The target is a helix-turn-helix protein from Comamonas.

Target sequence: MIETPFQKHSDTSRSAAEAIADVAHTFKAKVLDAIQKAGVHGMTDEECARQLLLDPNTQRPRRVKLVEEKLVVDSGQRRKTLGGRNAIVWVSAQFKGNA

Starting antibody Fv, with each chain numbered sequentially: VH: EVQLQESGPSLVKPSQTLSLTCSVTGDTSNEYYWSWIRKFPGNKLEYMGYINIRGYTDYHPSLKSRISITRDTSKNQYYLQLNSVTTEDTATYYCASSGPTVWGAGTTVTVSS VL: DIVLTQSPATLSVTPGDSVSLSCRASQSVGRKLHWYQQKSHESPRLLIKYASELASGIPSRFSGSGSGTDFTLSINSVETEDFGMYFCQQDKPPIDTFGGGTKLEIK

Folding the sequences together gives this model.
Amino acid sequence: MIETPFQKHSDTSRSAAEAIADVAHTFKAKVLDAIQKAGVHGMTDEECARQLLLDPNTQRPRRVKLVEEKLVVDSGQRRKTLGGRNAIVWVSAQFKGNA
Amino acid sequence: EVQLQESGPSLVKPSQTLSLTCSVTGDTSNEYYWSWIRKFPGNKLEYMGYINIRGYTDYHPSLKSRISITRDTSKNQYYLQLNSVTTEDTATYYCASSGPTVWGAGTTVTVSS
Amino acid sequence: DIVLTQSPATLSVTPGDSVSLSCRASQSVGRKLHWYQQKSHESPRLLIKYASELASGIPSRFSGSGSGTDFTLSINSVETEDFGMYFCQQDKPPIDTFGGGTKLEIK
């Protein structure tokens, strides 16, 4: 997502800023939903971004925020990315300790 | 902005259960979990655990066998229960908003015969 | 558990002095390190979040730096209202921990 939202504009800018805020909220909700539906198996950032058809720079900040909010947690498991690097497997908080 | 206030007994006997209530007022729309933290004599802080907005909890490993954090969302109240207390549980107990950012005033609990 | 070691334990200063407080983590916490102030008979107050972000309402004489394992809270020109306890806290999963605190006291 673009990091510098609309500002310093007329009523049109306020409406556009509201639309951007709505889209950003929707992306966070989509990321949470995808991770929740993945259950105990969880998702890496790459898997989540690929499944949702999101740019990594859009998906990752939403996952970061969900972790800060204690809604998504590190499962303790790792899975390889397509590039062969280990990535954190994220799960919804309700699945921690149940895996 | 949120405000938090702890309430409960100031004196609990060893082996009893310590029960505290955190009452929350103000705007909670940006809050995603609530924490309990305690400060021992000597100014040592211990993070006890949290409950998130979906009702899921996680606790300090040393407390896991005897701690419970619960909630009543209709009252905006969050509860700490600590079973089988000893004198080592004497502390000031705080609840706190997400972060923790905003802390309650704290309530001092003494565990003594 | 991630252990946070704060030093010095006590720092005696005169108002107007500039000071630095140290927090060292036993393993990397990235930038997930926060600073709190607690004055006598008050609850803790968040000063710095994520190593260097000044919390809302906190005077600009407070600043934070560091990442990984070594972190510093700086107070430029200590005021009489700044005396009290300072704690660092890390929030890297699985569980938050606090440092042992630094007491800032008047000389």
């Amino acid at each position: 997502m673009i990091e510098t939202p609309f500002q310093k504009h007329s009523d049109t800018s306020r409406s556009a800023a509201e639309a951007i805020a709505d889209v950003a909220h929707t992306f966070k909700a989509k990321v949470l939903d995808a991770i929740q539906k993945a259950g105990v198996h969880g998702m890496t950032d790459e898997e989540c971004a690929r499944q949702l058809l999101l740019d990594p720079n859009t998906q990752r900040p939403r996952r970061v925020k969900l972790v800060e909010e204690k809604l998504v947690v590190d499962s303790g498991q790792r899975r390889k990315t397509l590039g062969g690097r280990n990535a954190i497997v994220w799960v919804s908080a309700q699945f921690k300790g149940n895996a | 902005e949120v405000q938090l206030q702890e309430s409960g007994p100031s004196l609990v006997k060893p082996s009893q259960t310590l029960s505290l209530t955190c009452s929350v007022t103000g705007d909670t729309s940006n809050e995603y979990y609530w924490s309990w933290i305690r400060k021992f004599p000597g100014n040592k802080l211990e993070y006890m655990g949290y409950i998130n907005i979906r009702g899921y909890t996680d606790y300090h490993p040393s407390l896991k066998s005897r701690i419970s954090i619960t909630r009543d969302t209709s009252k905006n109240q969050y509860y700490l229960q600590l079973n089988s207390v000893t004198t080592e549980d004497t502390a000031t107990y705080y609840c706190a908003s997400s972060g923790p950012t905003v802390w309650g005033a704290g309530t001092t609990v003494t565990v003594s015969s | 558990d991630i252990v946070l070691t704060q030093s010095p334990a006590t720092l005696s200063v005169t108002p107007g002095d500039s000071v630095s407080l140290s927090c060292r983590a036993s393993q990397s916490v990235g930038r997930k390190l926060h600073w709190y102030q607690q004055k006598s008979h008050e609850s803790p107050r968040l000063l710095i979040k994520y190593a260097s972000e000044l919390a809302s309402g906190i005077p600009s004489r407070f600043s934070g730096s560091g990442s990984g394992t070594d972190f510093t809270l700086s107070i430029n020109s200590v005021e009489t209202e700044d005396f009290g306890m300072y704690f660092c806290q890390q929030d890297k999963p699985p569980i938050d921990t606090f440092g042992g605190g630094t007491k800032l006291e008047i000389k």

All structures and effects on binding described here are computed predictions rather than measurements.

## Variant 1: heavy-chain D58I + light-chain Y50E

With heavy-chain D58I + light-chain Y50E, the binder is predicted to rank alongside the starting design, which remains the reference (the best design so far). In CDR-H2, D58 forms a salt bridge with target K96, whereas isoleucine only rests against that lysine. In CDR-L2, glutamate replaces a hydrogen bond to target E68 with a nearby like charge. Both changes look unfavorable, but the binder shifts and light-chain P93 gains contact with target D74, which may compensate.

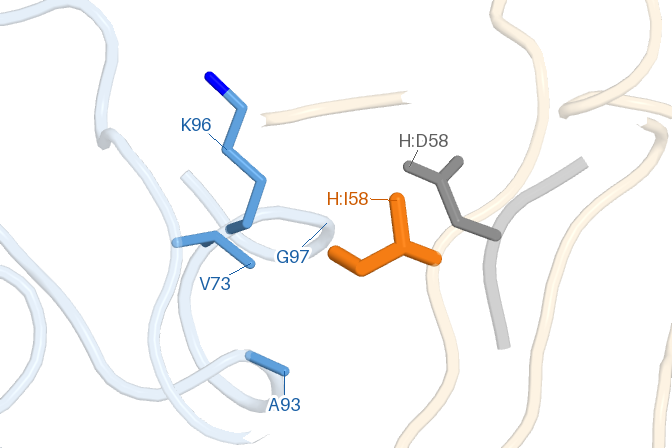
Heavy-chain D58I near target V73, A93, K96 and G97, with the old side chain in gray, the new one in orange and target residues in blue. Throughout, dashed lines are the polar contacts of just the one model drawn; a bond that most other predictions lack is treated as absent in the text.

## Variant 2: light-chain Y50R

Light-chain Y50R is predicted to be binding-neutral, and the reference stays. Tyrosine lies against target E68 and hydrogen-bonds to it; arginine makes a salt bridge instead, and the binder shifts. Complementary charges need not add affinity, perhaps because both groups must give up favorable interactions with water in order to pair.

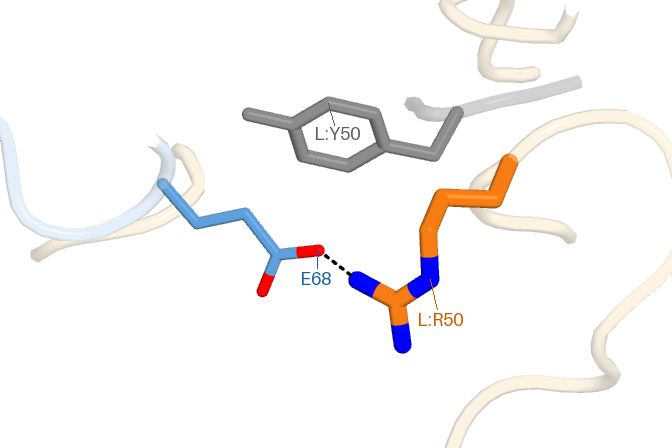
Light-chain Y50R beside target E68.

## Variant 3: heavy-chain Y33K

Heavy-chain Y33K sends predicted binding sharply downward. In the reference, this CDR-H1 tyrosine lies against target E69 and K70, at the end of a helix and the start of a loop. With lysine, the model finds no reliable placement for the binder. A broad ring can cover the carbon-rich stems of both target side chains, which a thin, flexible lysine probably cannot do.

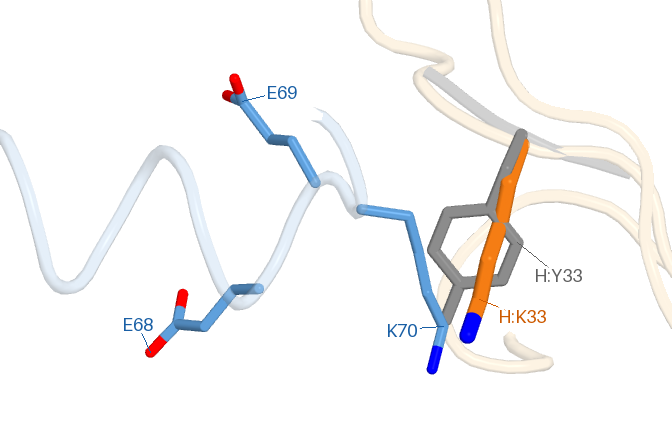
Heavy-chain Y33K laid onto the reference pose, with target E68, E69 and K70.

## Variant 4: heavy-chain Y33L + Y56R

The binding outlook for heavy-chain Y33L + Y56R is strongly negative in the prediction. The mutations remove the ring against target E69 and K70 and a CDR-H2 ring against target Q94, and no dependable complex emerges. Their effects cannot be separated, although variant 3 suggests that losing heavy-chain Y33 could be enough.

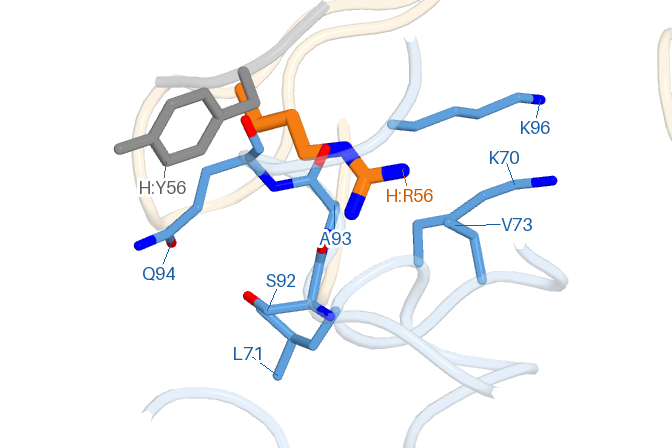
Heavy-chain Y56R laid onto the reference pose, with target K70, L71, V73, S92, A93, Q94 and K96.

## Variant 5: heavy-chain R54F + light-chain Y50H

With heavy-chain R54F + light-chain Y50H, the binder is predicted to rank above the reference, and both mutations are carried forward. In CDR-H2, R54 only grazes target L32, Q36 and L71. Phenylalanine settles against target L32, L71 and Q94, plausibly because a nonpolar ring suits the leucines better than a charged group does. Light-chain H50 makes only faint contact with target E68 in this model.

Elsewhere, heavy-chain Y32 gains contact with target L71, and heavy-chain D58 loses its salt bridge to target K96. That bridge therefore seems dispensable. This comparison alone cannot divide the credit between the mutations.

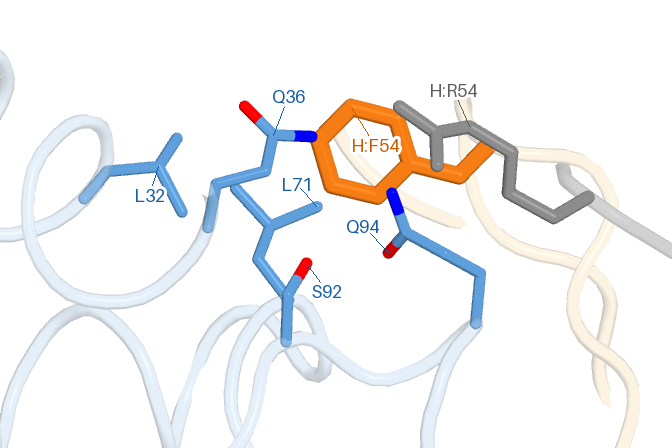
Heavy-chain R54F among target L32, Q36, L71, S92 and Q94.

## Variant 6: heavy-chain Y33W

Heavy-chain Y33W is a large predicted loss for binding. Tryptophan still touches target E69 and K70, but the binder moves and heavy-chain Y56 loses contact with target Q94. Aromatic character is evidently not sufficient here. The larger ring system may fit only by displacing the rest of the interface.

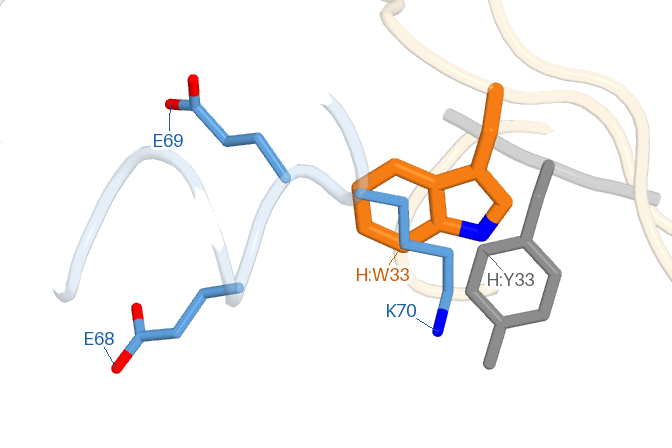
Heavy-chain Y33W with target E68, E69 and K70.

## Variant 7: heavy-chain Y50L + Y56R

For heavy-chain Y50L + Y56R, the computed direction of binding is steeply downward. At position 50 in CDR-H2, leucine keeps tyrosine's contact with target K70, though without a flat face to lay against it. At position 56, tyrosine spans target A93, Q94 and K96 in the current reference, whereas arginine touches only A93. Reduced packing at either position could explain the loss.

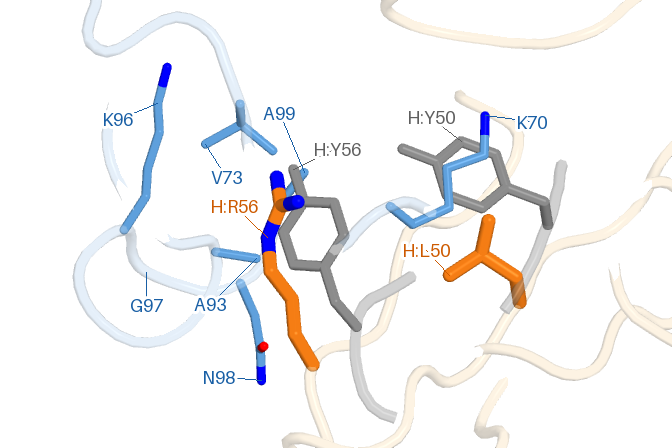
Heavy-chain Y50L + Y56R with target K70, V73, A93, K96, G97, N98 and A99.

## Variant 8: heavy-chain Y33H + Y50I

Heavy-chain Y33H + Y50I has a very poor predicted binding outlook. Both original tyrosines contact target K70, and Y33 also contacts target E69. With a smaller, more polar ring at one position and a branched aliphatic group at the other, the binding mode becomes uncertain. The pair probably weakens the enclosure around the lysine, but neither mutation can be blamed individually.

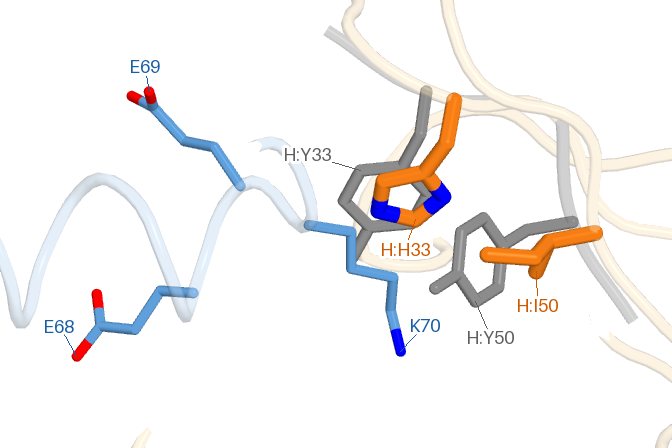
Heavy-chain Y33H + Y50I with target E68, E69 and K70.

## Variant 9: heavy-chain Y32K + Y33E

With heavy-chain Y32K + Y33E, the binder is expected to rank far below the reference. These neighboring CDR-H1 tyrosines together cover target E69, K70 and L71. The new charges might seem to complement target E69 and K70, yet the model cannot place the binder with confidence. As in variant 3, charge appears to be a poor substitute for the ring at position 33.

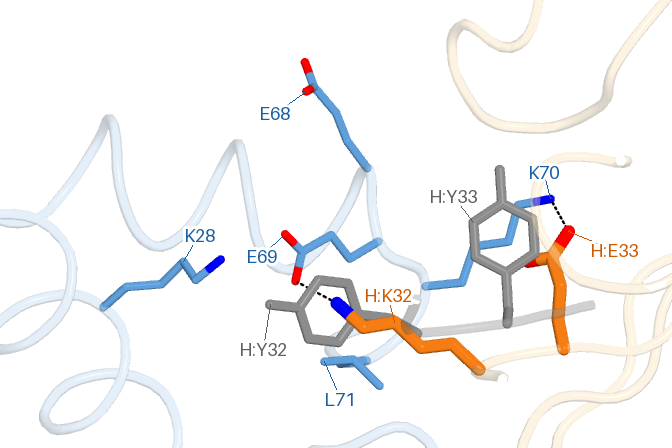
Heavy-chain Y32K + Y33E with target K28, E68, E69, K70 and L71.

## Variant 10: heavy-chain Y50F

Heavy-chain Y50F is a predicted gain for binding and joins the reference. The ring lies against target K70 before and after, so the contacts do not explain the improvement. The mutation removes only a hydroxyl group, which makes no evident hydrogen bond to the target. One possibility is that phenylalanine keeps the useful packing while avoiding the cost of burying an unpaired polar group.

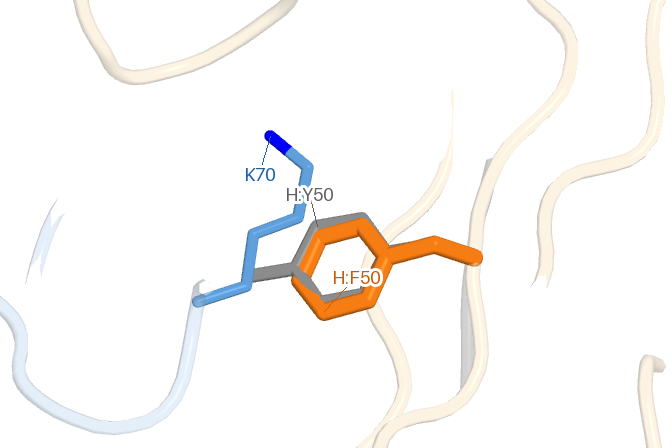
Heavy-chain Y50F beside target K70.

## Variant 11: light-chain H50Y

The reversion light-chain H50Y moves predicted binding downward, so histidine stays. In the current reference, histidine touches target E68 and hydrogen-bonds to it. Tyrosine does the same, and heavy-chain F54 even picks up a contact with target L32 that this reference lacks. The contacts thus leave the loss unexplained. The comparison does isolate a preference for histidine in this background, suggesting that it contributed to variant 5.

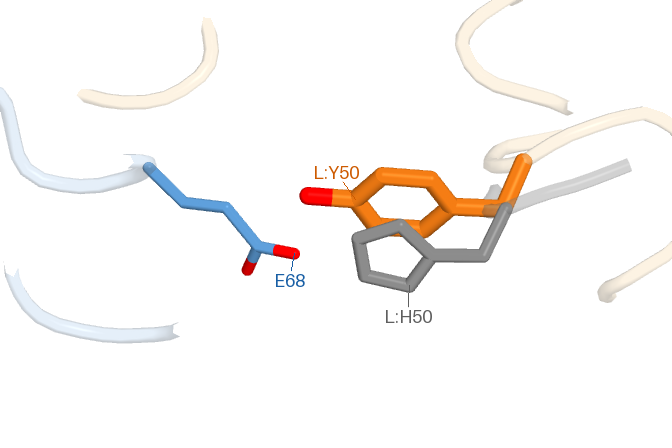
Light-chain H50Y beside target E68.

## Variant 12: heavy-chain F50Y + F54L

The modelled outlook for binding with heavy-chain F50Y + F54L is strongly negative. Tyrosine keeps the contact with target K70 but undoes the gain of variant 10. At position 54, phenylalanine reaches target L71 and Q94, whereas leucine reaches only L71. The binder shifts, and light-chain H50 loses its hydrogen bond to target E68. The size of the drop suggests that the shorter reach of leucine adds to the cost of the reversion.

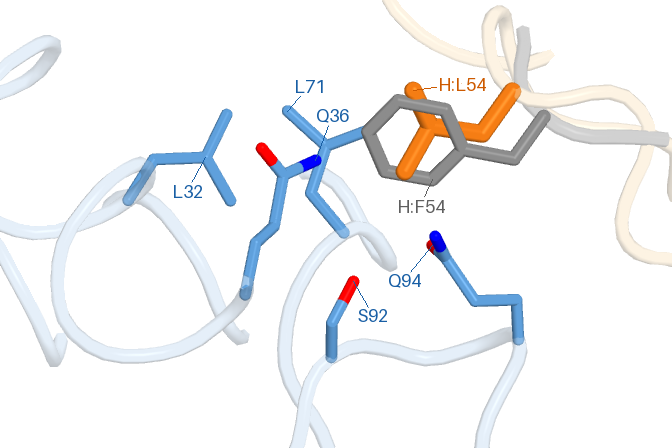
Heavy-chain F54L with target L32, Q36, L71, S92 and Q94.

## Variant 13: heavy-chain Y33L + F54R

With heavy-chain Y33L + F54R, the binder falls far below the reference in the prediction. One mutation removes the ring against target E69 and K70, and the other the ring against target L71 and Q94. No convincing arrangement of the complex remains. Because the starting design binds in the model with R54 present, leucine at position 33 is the likelier cause of this disruption.

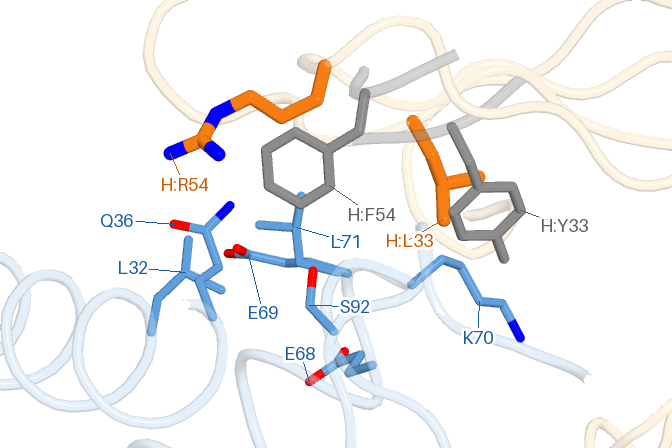
Heavy-chain Y33L + F54R with target L32, Q36, E68, E69, K70, L71 and S92.

## Variant 14: heavy-chain Y32A + Y56V

Heavy-chain Y32A + Y56V is a gain for computed binding, and the pair enters the reference. Alanine gives up the hydrogen bond that Y32 makes to target K28 in the preceding reference, but still touches target E69 and L71. Valine preserves the contacts with target A93 and Q94. Meanwhile, heavy-chain F54 gains contact with L32 and Q36 on a target helix.

Smaller side chains may let the binder seat F54 more fully, although which mutation is responsible is unknown. A large residue at an interface is not necessarily needed for the contacts it makes.

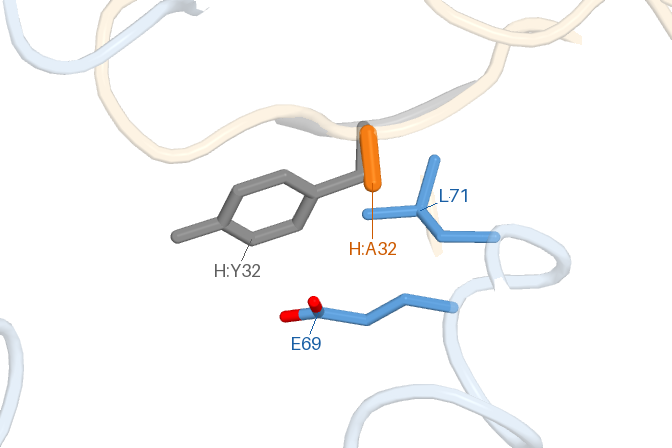
Heavy-chain Y32A with target E69 and L71, showing the previous binder laid onto the new pose.

## Variant 15: heavy-chain N52H + F54Y

Predicted binding drops steeply with heavy-chain N52H + F54Y. In CDR-H2, N52 hydrogen-bonds to the backbone of target K70 and lies against target L71, while F54 covers target L32, Q36 and L71. The variant has no reliably modelled binding mode. Histidine may disturb the backbone hydrogen bond, or the added hydroxyl may suit the leucine surface poorly; the pair does not distinguish these explanations.

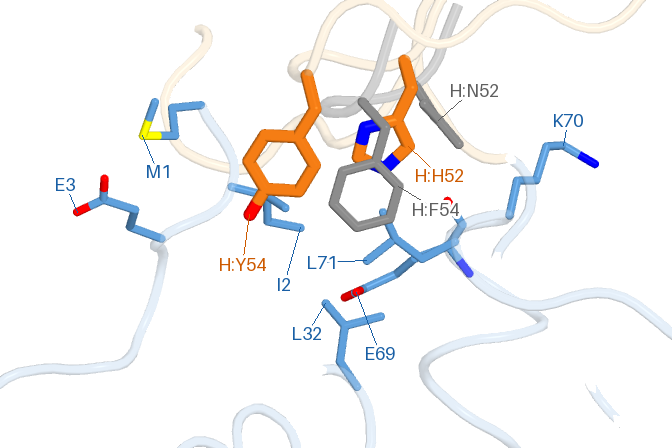
Heavy-chain N52H + F54Y with target M1, I2, E3, L32, E69, K70 and L71.

## Variant 16: heavy-chain S29W + F54G

For heavy-chain S29W + F54G, the predicted binding outlook is very unfavorable. In CDR-H1, S29 has no consistent target partner, and tryptophan reaches target A19. Glycine, however, gives up the packing of F54 against target L32, Q36 and L71. The binder shifts, and heavy-chain A32 also loses contact with target L71. The new peripheral contact apparently cannot replace this nonpolar cluster, though tryptophan may itself contribute to the shift.

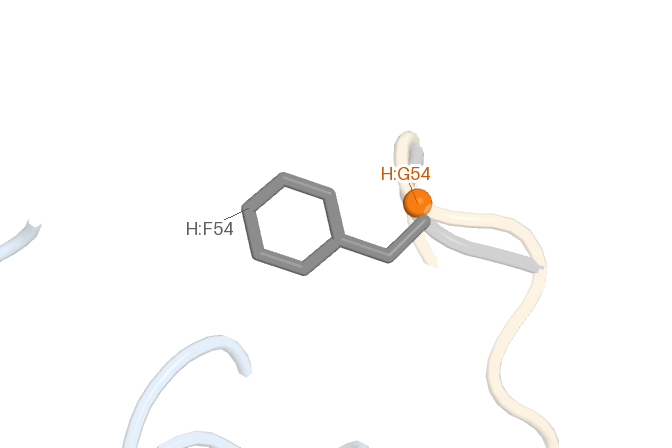
Heavy-chain F54G, showing the previous binder laid onto the new pose, with no target residue close enough to be drawn.

## Variant 17: heavy-chain N52Q + light-chain P93Y

With heavy-chain N52Q + light-chain P93Y, the binder is predicted to rank below the reference. Glutamine retains both the hydrogen bond to the target K70 backbone and the contact with target L71. In CDR-L3, proline just brushes target V67, and tyrosine finds no lasting partner. Light-chain K32 gains a salt bridge with target E68, while heavy-chain F54 loses contact with target Q36. The longer amide may nudge CDR-H2, or removing proline may loosen CDR-L3, but the contacts do not settle the cause.

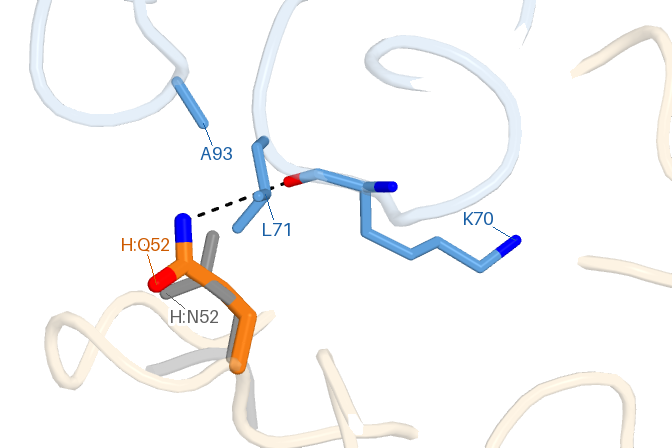
Heavy-chain N52Q with target K70, L71 and A93.

## What the target favors

The best design is variant 14, which carries heavy-chain Y32A + Y50F + R54F + Y56V and light-chain Y50H. It is predicted to bind far better than the starting design, with a confidently modelled interface.

Final sequence: VH: EVQLQESGPSLVKPSQTLSLTCSVTGDTSNEAYWSWIRKFPGNKLEYMGFINIFGVTDYHPSLKSRISITRDTSKNQYYLQLNSVTTEDTATYYCASSGPTVWGAGTTVTVSS VL: DIVLTQSPATLSVTPGDSVSLSCRASQSVGRKLHWYQQKSHESPRLLIKHASELASGIPSRFSGSGSGTDFTLSINSVETEDFGMYFCQQDKPPIDTFGGGTKLEIK

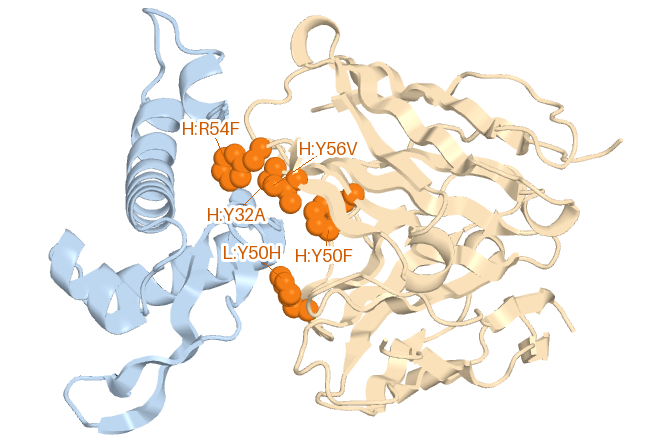
The final complex, with the target in pale blue, the binder in pale orange and side chains that differ from the start as orange spheres.

The predictions favor an interface centered on target E69, K70 and L71. Target K70 is flanked by the rings of heavy-chain Y33 and F50, paired with light-chain D96, and held through its backbone by heavy-chain N52. Position 33 favors tyrosine, since every variant replacing it fares far worse, and position 50 prefers phenylalanine to tyrosine. Asparagine is the best-supported choice at position 52, although its alternatives appear only in pairs.

Beside this center, target L71 favors nonpolar partners in heavy-chain I53 and F54, with the phenylalanine extending to target L32 and Q36. Small side chains, alanine and valine together, suit heavy-chain positions 32 and 56, the latter facing target A93 and Q94. Opposite target E68, the predictions favor a hydrogen-bonding histidine at light-chain position 50.

The changes to avoid, according to the predictions, are replacing heavy-chain Y33, even with another aromatic residue, and giving up the phenylalanines at heavy-chain positions 50 and 54. Additional salt bridges to target E68 or K96 show no clear benefit, and well-fitted packing around target K70 and L71 appears to matter more.